# A Nanobody on a RidA-Family Protein: Reading an Interface Swap by Swap

The most distinctive residue of this site is an arginine on a helix of the target. In the starting model, five binder residues touch it, and two glutamates lie close by in the sequence. Any side chain placed here must deal with both signs of charge at once.

The target is a RidA family protein from Hyphomicrobiales; the chain shown may be one domain of it.

Target sequence: MNIQRINTRNLPHRGDSVTWNGCVHLSGIMPSDETVSIAEQTADVLREIEAQLANAGTSKAALISATVWLADLDRDFEGFNAVWRGWVDRDNLPARACVQAKLHGKGLLEIAAIAATPPV

The binder is a nanobody, a single antibody domain that reaches its target mainly through three loops, CDR1 to CDR3.

Starting binder sequence: QVQLQESGGGLVQPGGSLRLSCAASGSPVSAYSMGWYRQPPGKQREWVATIFASGTIIYADSVKGRFAISRDNAKNTVYLQMNDLKPEDTAVYYCNAYLNFQSSWGQGTQVTVSS

Co-folded model of the target and the binder:
């Protein structure tokens, strides 16, 4: 069994990503600044998602799945979705769920993503 | 380890244009998500635009259609073309390079839109 793990921040309880069986699983990514608008928090999360996919040898063109949790779905869905639509690879749309959940801290969103590894 | 230096700010009349430059050294800008932020007088710094390493571009609603971010990899420089400037665009503008949970910031360049 060949499991590849990336943990660049050396956190004791989770890694950045885990790759197994042709899939890259990202840890949930939260915004670094919880005080800014939903649009800015979304842009922040998306730039880290791109970085973590690249670190794992893949890209958003290979996204399979994205789970989006919003702290306040009714308030923030449109603002989140506008930024997401500008970022997502329109030719390679992932499966997506966008739902409300109580999040840790005061951040407005968290995203977990799964991508395929590219062929060797 | 990337170092960033903004330039191109100044005083401009409403409706005018400016182009800001963000020259990078130490690492290629193509490896980063590059962004522009601004801090209006007495206000919190706010996001303006991002050009992702992939080349995808997103803008804050307040500048969409008036500002254009671009990247010149050969010059290792990111630009912000600002058109139809308004007094509310007055701010210190900062360049940001982001990779792997870390930001690098420039020192900022002042843009003042006034009659």
């Amino acid at each position: 069994m060949n499991i590849q793990r990336i943990n660049t921040r050396n956190l004791p309880h989770r890694g950045d990503s885990v790759t197994w069986n042709g899939c890259v699983h990202l840890s949930g990514i939260m915004p670094s600044d919880e005080t800014v608008s939903i649009a800015e928090q979304t842009a922040d999360v998306l730039r880290e998602i791109e970085a973590q996919l690249a670190n794992a040898g893949t890209s958003k063109a290979a996204l399979i799945s994205a789970t989006v949790w919003l702290a306040d779905l009714d308030r923030d869905f449109e603002g989140f979705n506008a930024v997401w639509r500008g970022w997502v690879d329109r030719d390679n749309l992932p499966a997506r769920a966008c739902v409300q959940a109580k999040l840790h801290g005061k951040g407005l969103l968290e995203i977990a993503a799964i991508a395929a590894t590219p062929p060797v | 380890q990337v170092q960033l230096q903004e330039s191109g700010g100044g005083l401009v009349q409403p409706g005018g244009s400016l182009r800001l430059s963000c020259a990078a050294s130490g690492s290629p800008v193509s490896a980063y998500s590059m962004g522009w932020y601004r801090q209006p007088p007495g206000k919190q710094r706010e996001w303006v635009a991002t050009i992702f390493a992939s080349g995808t571009i997103i803008y804050a609603d307040s500048v969409k259609g008036r500002f254009a971010i671009s990247r010149d990899n050969a010059k290792n420089t990111v630009y912000l073309q600002m058109n139809d400037l308004k007094p509310e665009d007055t701010a210190v503008y900062y360049c940001n390079a982001y990779l792997n949970f870390q930001s690098s910031w420039g020192q900022g360049t002042q843009v003042t839109v006034s009659s």

Numbering runs sequentially along each chain as shown, not by an antibody scheme. The complexes are computer models, and every binding outcome below is a prediction drawn from them, not a measurement.

The arginine is the target's Arg47. Around it, the binder's Tyr37 and Asn96 hydrogen-bond to it, while Ser33, Phe52 and Tyr98 pack against it. Phe52 also covers the target's Leu46, Glu50 and Trp87. Framework residue Trp47 packs on the target's Ala39, Glu40 and Ala43. Each trial changes the running best, which at first is the starting design.

## 1. Tyr98→Gln

This trial makes one swap in CDR3, Tyr98→Gln, and the variant ranks far lower than the running best, which stays as it was. Tyr98 packs on the target's Arg47 and Glu48 and hydrogen-bonds to Glu48. With Gln98, the model settles on no placement that can be trusted. Glutamine is polar but has no aromatic ring, and losing that ring is the likely cost.

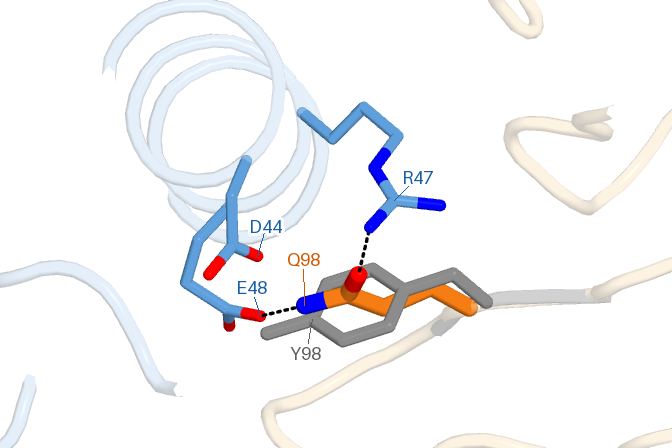
The binder's Tyr98 (gray) and its replacement Gln98 (orange), with target residues Asp44, Arg47 and Glu48 (blue). Each close-up shows one of several predicted models, with close polar atoms joined by dashes; only those that persist from model to model count as bonds in the text.

## 2. Ser54→Arg + Ile57→Phe + Asn100→Tyr

Two CDR2 swaps, Ser54→Arg and Ile57→Phe, join Asn100→Tyr in CDR3. Predicted affinity is far lower, and the running best is kept. Ser54 hydrogen-bonds to the target's Glu50 and Asn100 to its Asn55, while Ile57 only grazes Gly86. The variant yields no reliable pose. All three replacements are bulkier, so crowding is a plausible cause, though the trial cannot say which swap matters most.

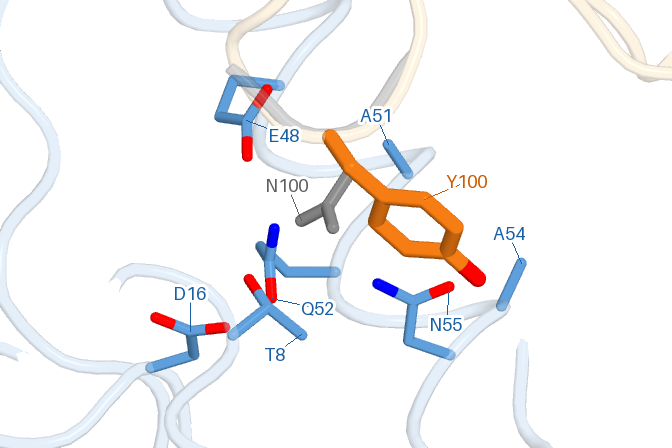
Asn100→Tyr, with the variant laid onto the earlier design's pose, beside target residues Thr8, Asp16, Glu48, Ala51, Gln52, Ala54 and Asn55.

## 3. Ala53→Thr

A single CDR2 swap, Ala53→Thr, ranks higher than the running best and replaces it. Ala53 makes only slight contact with the target's Glu50; Thr53 hydrogen-bonds to it. Alanine's side chain has no polar group, whereas threonine carries a hydroxyl, which probably accounts for the predicted gain beside a charged glutamate.

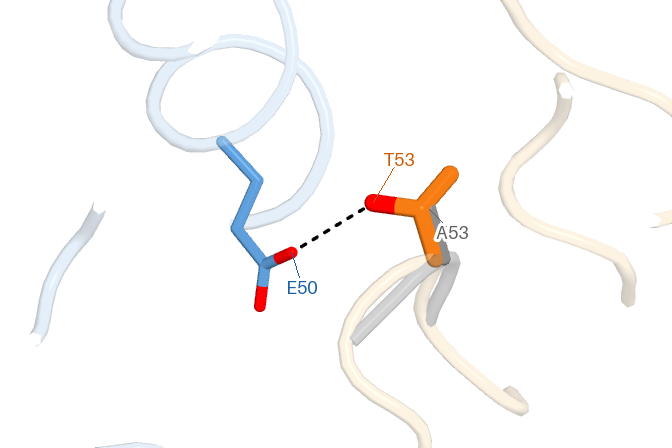
Ala53→Thr beside the target's Glu50.

## 4. Ser54→Pro + Asn96→Ser + Leu99→Phe

Here Ser54→Pro in CDR2 is combined with Asn96→Ser and Leu99→Phe in CDR3. Predicted binding is greatly reduced, so the design with Thr53 remains the running best. Before the change, Ser54 hydrogen-bonds to the target's Glu50, Asn96 does the same with Arg47, and Leu99 lightly touches Ala51. Afterwards no pose is dependable. Proline's side chain cannot hydrogen-bond, which may contribute, but the three effects cannot be separated.

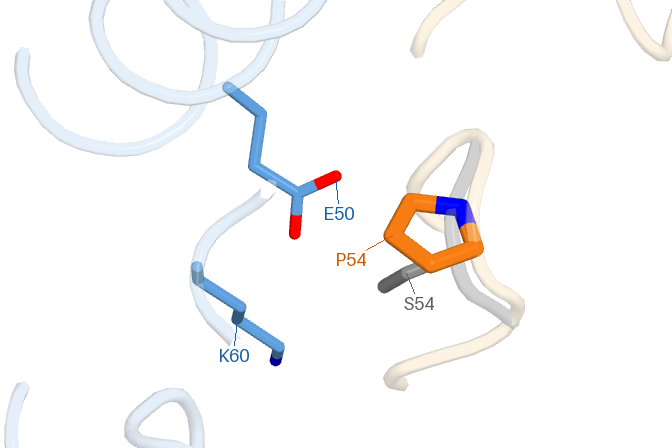
Ser54→Pro, with the variant laid onto the earlier design's pose, beside target residues Glu50 and Lys60.

## 5. Phe101→Val

The swap is Phe101→Val, alone, in CDR3. The variant ranks far lower and is not carried forward. Phe101 packs on the target's Arg9, Glu48 and Gln52, and its backbone hydrogen-bonds to Glu48. Val101 keeps that backbone bond and the packing on Arg9, but loses the packing on Glu48 and Gln52. Valine is much smaller, and the likely problem is that it covers too little of the target.

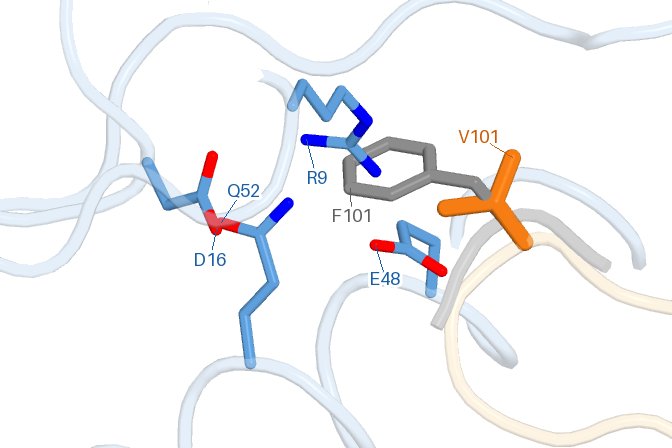
Phe101→Val beside target residues Arg9, Asp16, Glu48 and Gln52.

## 6. Phe52→Lys + Tyr98→Lys

Two aromatic residues become lysine: Phe52→Lys in CDR2 and Tyr98→Lys in CDR3. Predicted affinity falls far below that of the running best, which stands. Phe52 packs on the target's Leu46, Arg47, Glu50 and Trp87; Tyr98 packs on Arg47 and Glu48 and hydrogen-bonds to Glu48. The lysine variant has no trustworthy pose. The probable reason is the loss of both aromatic rings, although the pair does not show how the cost is shared.

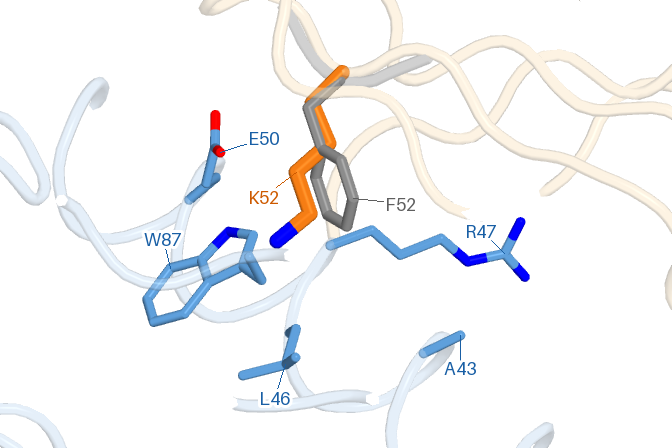
Phe52→Lys, with the variant laid onto the earlier design's pose, beside target residues Ala43, Leu46, Arg47, Glu50 and Trp87.

## 7. Phe52→Tyr + Asn100→Phe + Ser103→Leu

This trial joins Phe52→Tyr in CDR2 to Asn100→Phe and Ser103→Leu in CDR3. It ranks far lower, and nothing is carried forward. Phe52 has the broad packing described above, Asn100 hydrogen-bonds to the target's Asn55, and Ser103 just reaches Arg47. The model offers no firm pose for the variant. Phenylalanine cannot replace asparagine's side-chain hydrogen bond, a possible part of the loss, but no swap is tested alone.

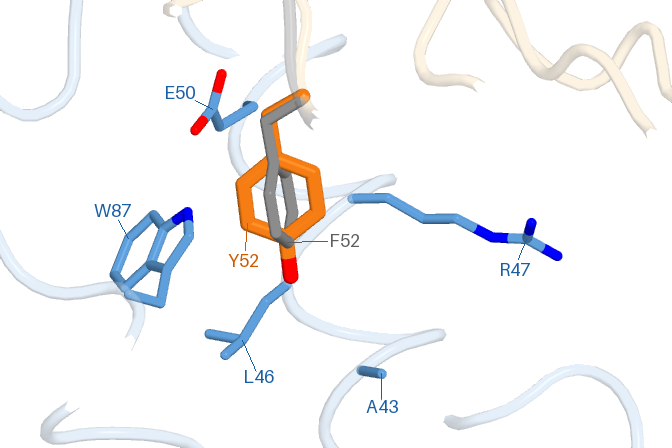
Phe52→Tyr, with the variant laid onto the earlier design's pose, beside target residues Ala43, Leu46, Arg47, Glu50 and Trp87.

## 8. Ile58→Val

One conservative swap in CDR2, Ile58→Val, gives far lower predicted affinity, and the running best is unchanged. Ile58 packs on the target's Ala43, Gly86 and Trp87. For Val58 there is no pose to rely on. Valine is only slightly smaller than isoleucine and just as greasy, so the contacts do not explain so large a drop.

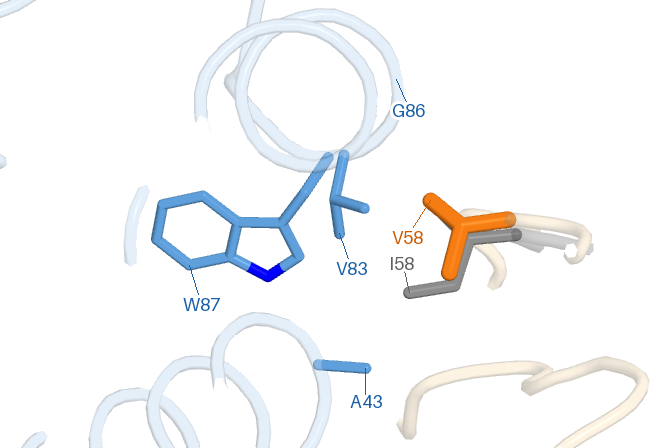
Ile58→Val beside target residues Ala43, Val83, Gly86 and Trp87.

## 9. Phe52→Tyr + Ser54→Tyr + Phe101→Ile

Phe52→Tyr and Ser54→Tyr in CDR2 are made together with Phe101→Ile in CDR3. Predicted binding is far weaker, and the running best holds its place. The three original residues pack on the target's Arg47 and Trp87 (Phe52), hydrogen-bond to Glu50 (Ser54) and pack on Arg9, Glu48 and Gln52 (Phe101). None of this survives in a pose worth trusting. Tyrosine is far larger than serine, so crowding at position 54 is one suspect among three.

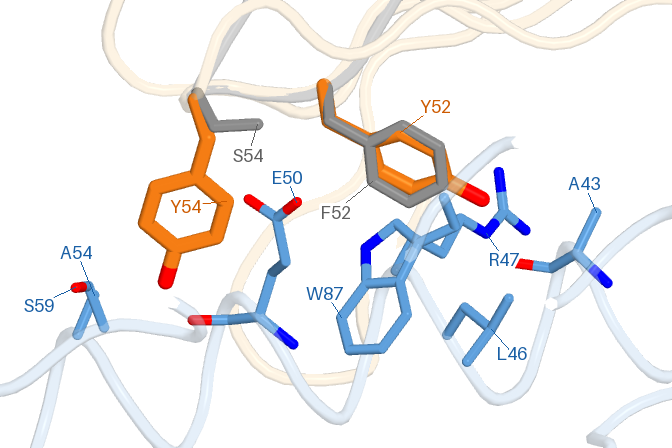
Phe52→Tyr and Ser54→Tyr, with the variant laid onto the earlier design's pose, beside target residues Ala43, Leu46, Arg47, Glu50, Ala54, Ser59 and Trp87.

## 10. Ser33→Glu + Ser54→Asn + Phe101→Trp

One swap falls in each loop: Ser33→Glu in CDR1, Ser54→Asn in CDR2 and Phe101→Trp in CDR3. The variant ranks far lower and is set aside. Ser33 packs on the target's Arg47, Ser54 hydrogen-bonds to Glu50, and Phe101 packs on Arg9, Glu48 and Gln52. No credible pose replaces these contacts. A glutamate near Arg47 looks reasonable on charge alone, so the result remains unexplained.

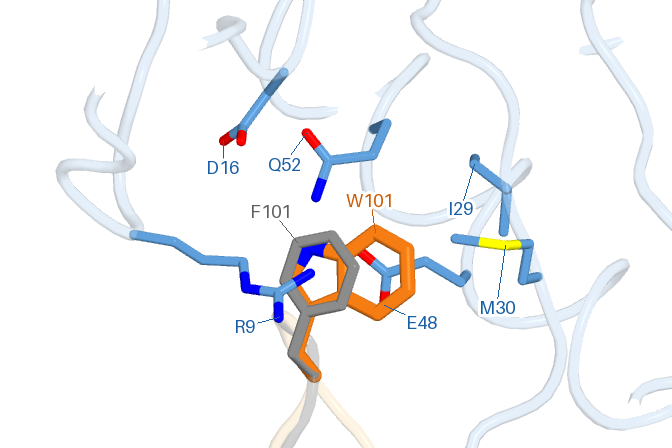
Phe101→Trp, with the variant laid onto the earlier design's pose, beside target residues Arg9, Asp16, Ile29, Met30, Glu48 and Gln52.

## 11. Thr53→Asp + Leu99→Phe + Phe101→Arg

Thr53→Asp in CDR2 is paired with two CDR3 swaps, Leu99→Phe and Phe101→Arg. Together they rank higher, and all three enter the running best. Asp53 gives up threonine's hydrogen bond to the target's Glu50, and Phe99 finds no lasting contact. Arg101 forms salt bridges with Asp16 and Glu48, hydrogen-bonds to Thr8, and packs on Glu48 and Arg9, despite sharing a positive charge with Arg9. It loses phenylalanine's packing on Gln52 and the backbone bond to Glu48. Arginine's attraction to the two acids is the likeliest source of the predicted gain, though no variant isolates it.

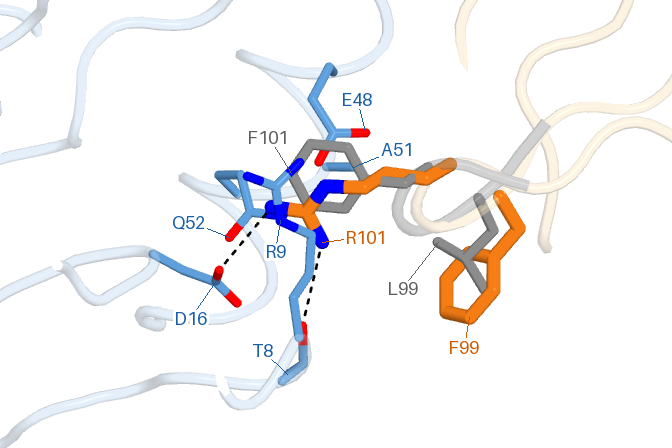
Phe101→Arg and Leu99→Phe beside target residues Thr8, Arg9, Asp16, Glu48, Ala51 and Gln52.

## 12. Ile57→Val + Ser103→Asn

Ile57→Val in CDR2 accompanies Ser103→Asn in CDR3. Predicted affinity is higher again, and both swaps are carried forward. Val57 grazes the target's Gly86 much as Ile57 did. Asn103, in contrast, hydrogen-bonds to Arg47, where Ser103 made only marginal contact. That new polar contact may explain the gain, but the two swaps were not separated.

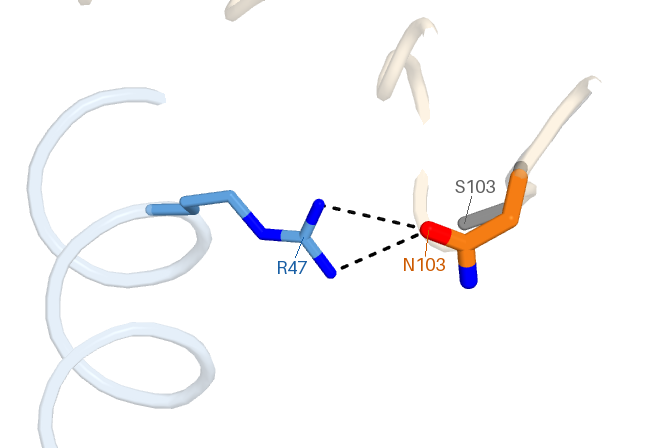
Ser103→Asn beside the target's Arg47.

## 13. Asp53→Asn

The single swap Asp53→Asn in CDR2 ranks lower, though not drastically so, and Asp53 stays in the running best. Asp53 lies near the target's Glu50, a pairing of like charges; Asn53 makes only faint contact there. Elsewhere, the binder's Tyr98, Phe99 and Asn100 gain contacts with Glu48, Ala51 and Gln52, while Trp47 loses packing on Val83 and Arg101 its hydrogen bond to Thr8. Removing a like charge might be expected to help, so the contacts do not account for this outcome.

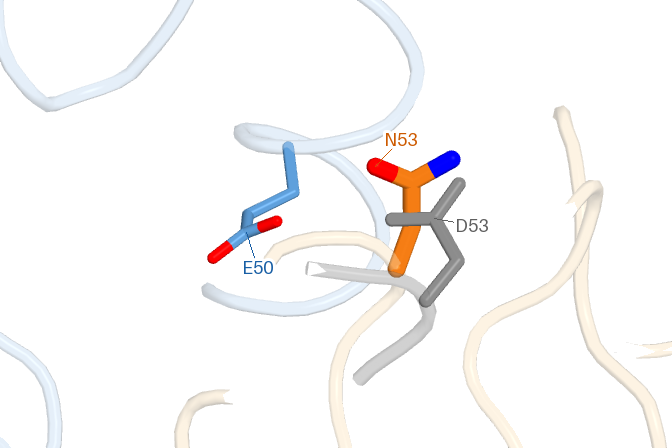
Asp53→Asn beside the target's Glu50.

## 14. Ser54→His + Arg101→Lys

Ser54→His in CDR2 and Arg101→Lys in CDR3 are made together. Predicted binding is far poorer, and the running best is retained. Ser54 hydrogen-bonds to the target's Glu50; Arg101 hydrogen-bonds to Thr8 and forms a salt bridge with Glu48. The variant has no convincing pose. Lysine keeps the positive charge, so charge alone may not satisfy position 101, but histidine at 54 could equally be responsible.

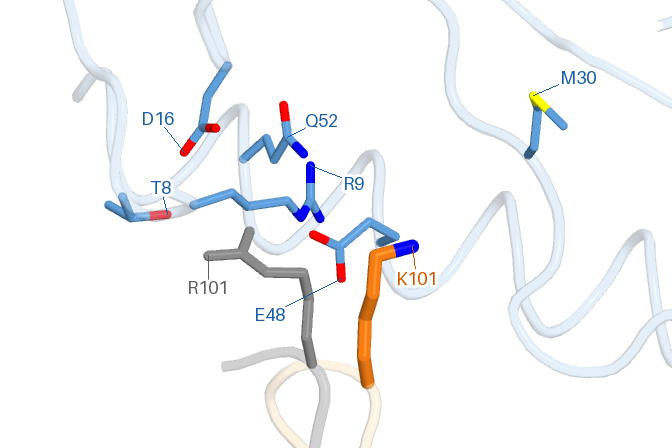
Arg101→Lys beside target residues Thr8, Arg9, Asp16, Met30, Glu48 and Gln52.

## 15. Thr56→Ser + Ile58→Val + Asn103→Ser

Thr56→Ser and Ile58→Val in CDR2 come with Asn103→Ser in CDR3, which restores the starting residue. The trio ranks higher and becomes the running best. Ser56 keeps threonine's hydrogen bond to the target's Lys60 and its packing on Trp87, and its side chain adds a bond to Trp87's backbone. Val58 packs on Val83, Gly86 and Trp87. Ser103 loses the hydrogen bond to Arg47, and Ser33, Trp47 and Thr50 each lose some packing. Unchanged Ser54 gains a backbone hydrogen bond to Glu50 and contacts with Lys60. The added polar contacts in CDR2 probably outweigh the losses. Val58, far worse alone in trial 8, is evidently tolerated in this altered setting.

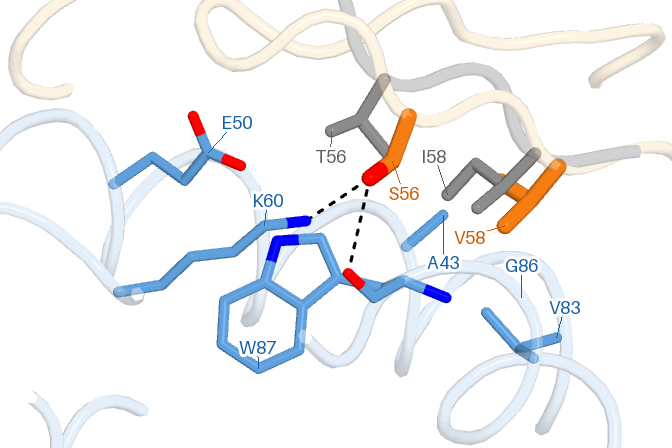
Ile58→Val and Thr56→Ser beside target residues Ala43, Glu50, Lys60, Val83, Gly86 and Trp87.

## 16. Phe52→Asp + Ser54→Trp + Tyr98→Glu

Phe52→Asp and Ser54→Trp in CDR2 are joined by Tyr98→Glu in CDR3. The variant ranks far lower, leaving the running best in place. The binder is modelled in a different pose: Asp52 packs on the target's Pro12 and His13 and hydrogen-bonds to His13, Trp54 has no stable contact, and Glu98 only skims Arg9. Two new acids in a region that holds Glu48 and Glu50 probably disfavor the old arrangement, but the swaps' shares are unknown.

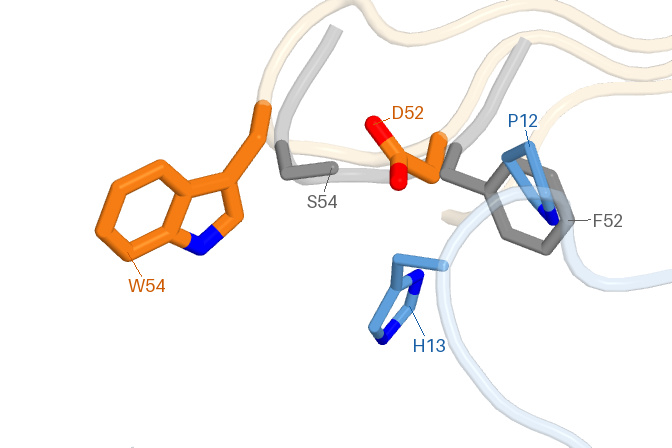
Phe52→Asp and Ser54→Trp, with the old binder laid onto the new pose, beside target residues Pro12 and His13.

## 17. Ser33→Thr + Asp53→Glu + Val58→Leu

Ser33→Thr in CDR1 is combined with Asp53→Glu and Val58→Leu in CDR2. Predicted affinity is far lower, and the running best does not change. Ser33 lightly touches the target's Arg47, Asp53 makes a backbone hydrogen bond to Glu50, and Val58 packs on Val83, Gly86 and Trp87. The variant gives no secure pose. Each replacement is somewhat larger, so poor fit is a reasonable suspicion, without showing where.

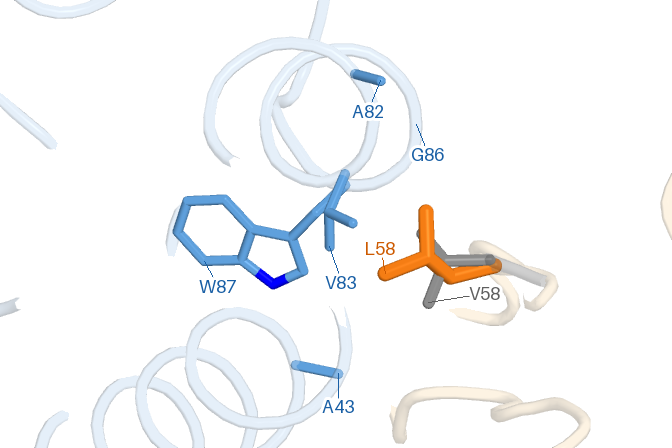
Val58→Leu, with the variant laid onto the earlier design's pose, beside target residues Ala43, Ala82, Val83, Gly86 and Trp87.

## The best design

The best design overall is the one from trial 15, which ranks far higher than the start. It differs by Ala53→Asp, Thr56→Ser, Ile57→Val, Ile58→Val, Leu99→Phe and Phe101→Arg.

Best binder sequence: QVQLQESGGGLVQPGGSLRLSCAASGSPVSAYSMGWYRQPPGKQREWVATIFDSGSVVYADSVKGRFAISRDNAKNTVYLQMNDLKPEDTAVYYCNAYFNRQSSWGQGTQVTVSS

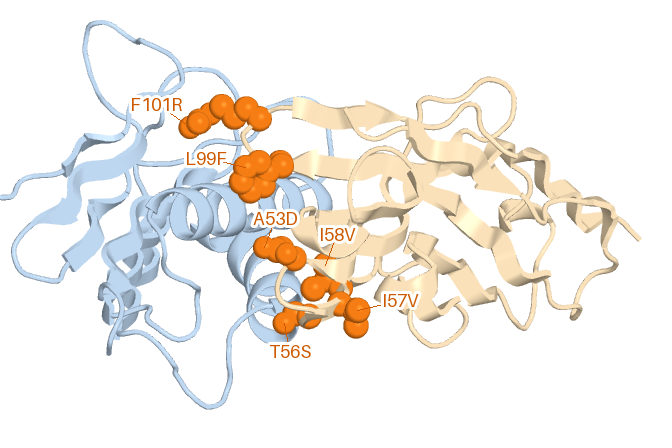
The whole final complex, with the target in pale blue, the binder in pale orange, and the side chains that differ from the start as orange spheres.

## What this target wants from a binder

The predictions favor an aromatic anchor on the target's Arg47. Tyr98 has the clearest support: glutamine alone ranks far lower, and lysine and glutamate do so in company. Phe52, which spans Leu46, Arg47, Glu50 and Trp87, looks similarly important, but tyrosine, lysine and aspartate there were tried only alongside other swaps. Asn96 and Tyr37 add hydrogen bonds to Arg47 and are sensible to keep, on thinner evidence.

Position 54 favors a small serine facing Glu50 and Lys60. Six replacements, most of them much bulkier, all appear in far lower-ranked variants, though never alone. Position 56 suits a small hydroxyl side chain, and both threonine and serine reach Lys60 and Trp87. Position 58 calls for a compact greasy residue, but the choice depends on its surroundings: valine alone ranks far lower early on, yet belongs to the best design.

Position 101 wants reach. Arginine, close to Glu48, is in the best design; valine falls far short of phenylalanine, and lysine did poorly in a paired swap. At position 53, threonine improves on alanine and aspartate outranks asparagine, even beside Glu50, so simple charge rules are unreliable there.

What to avoid, as far as these predictions go, is removing the aromatics around Arg47, crowding position 54, and trusting a swap's effect in one setting to hold in another.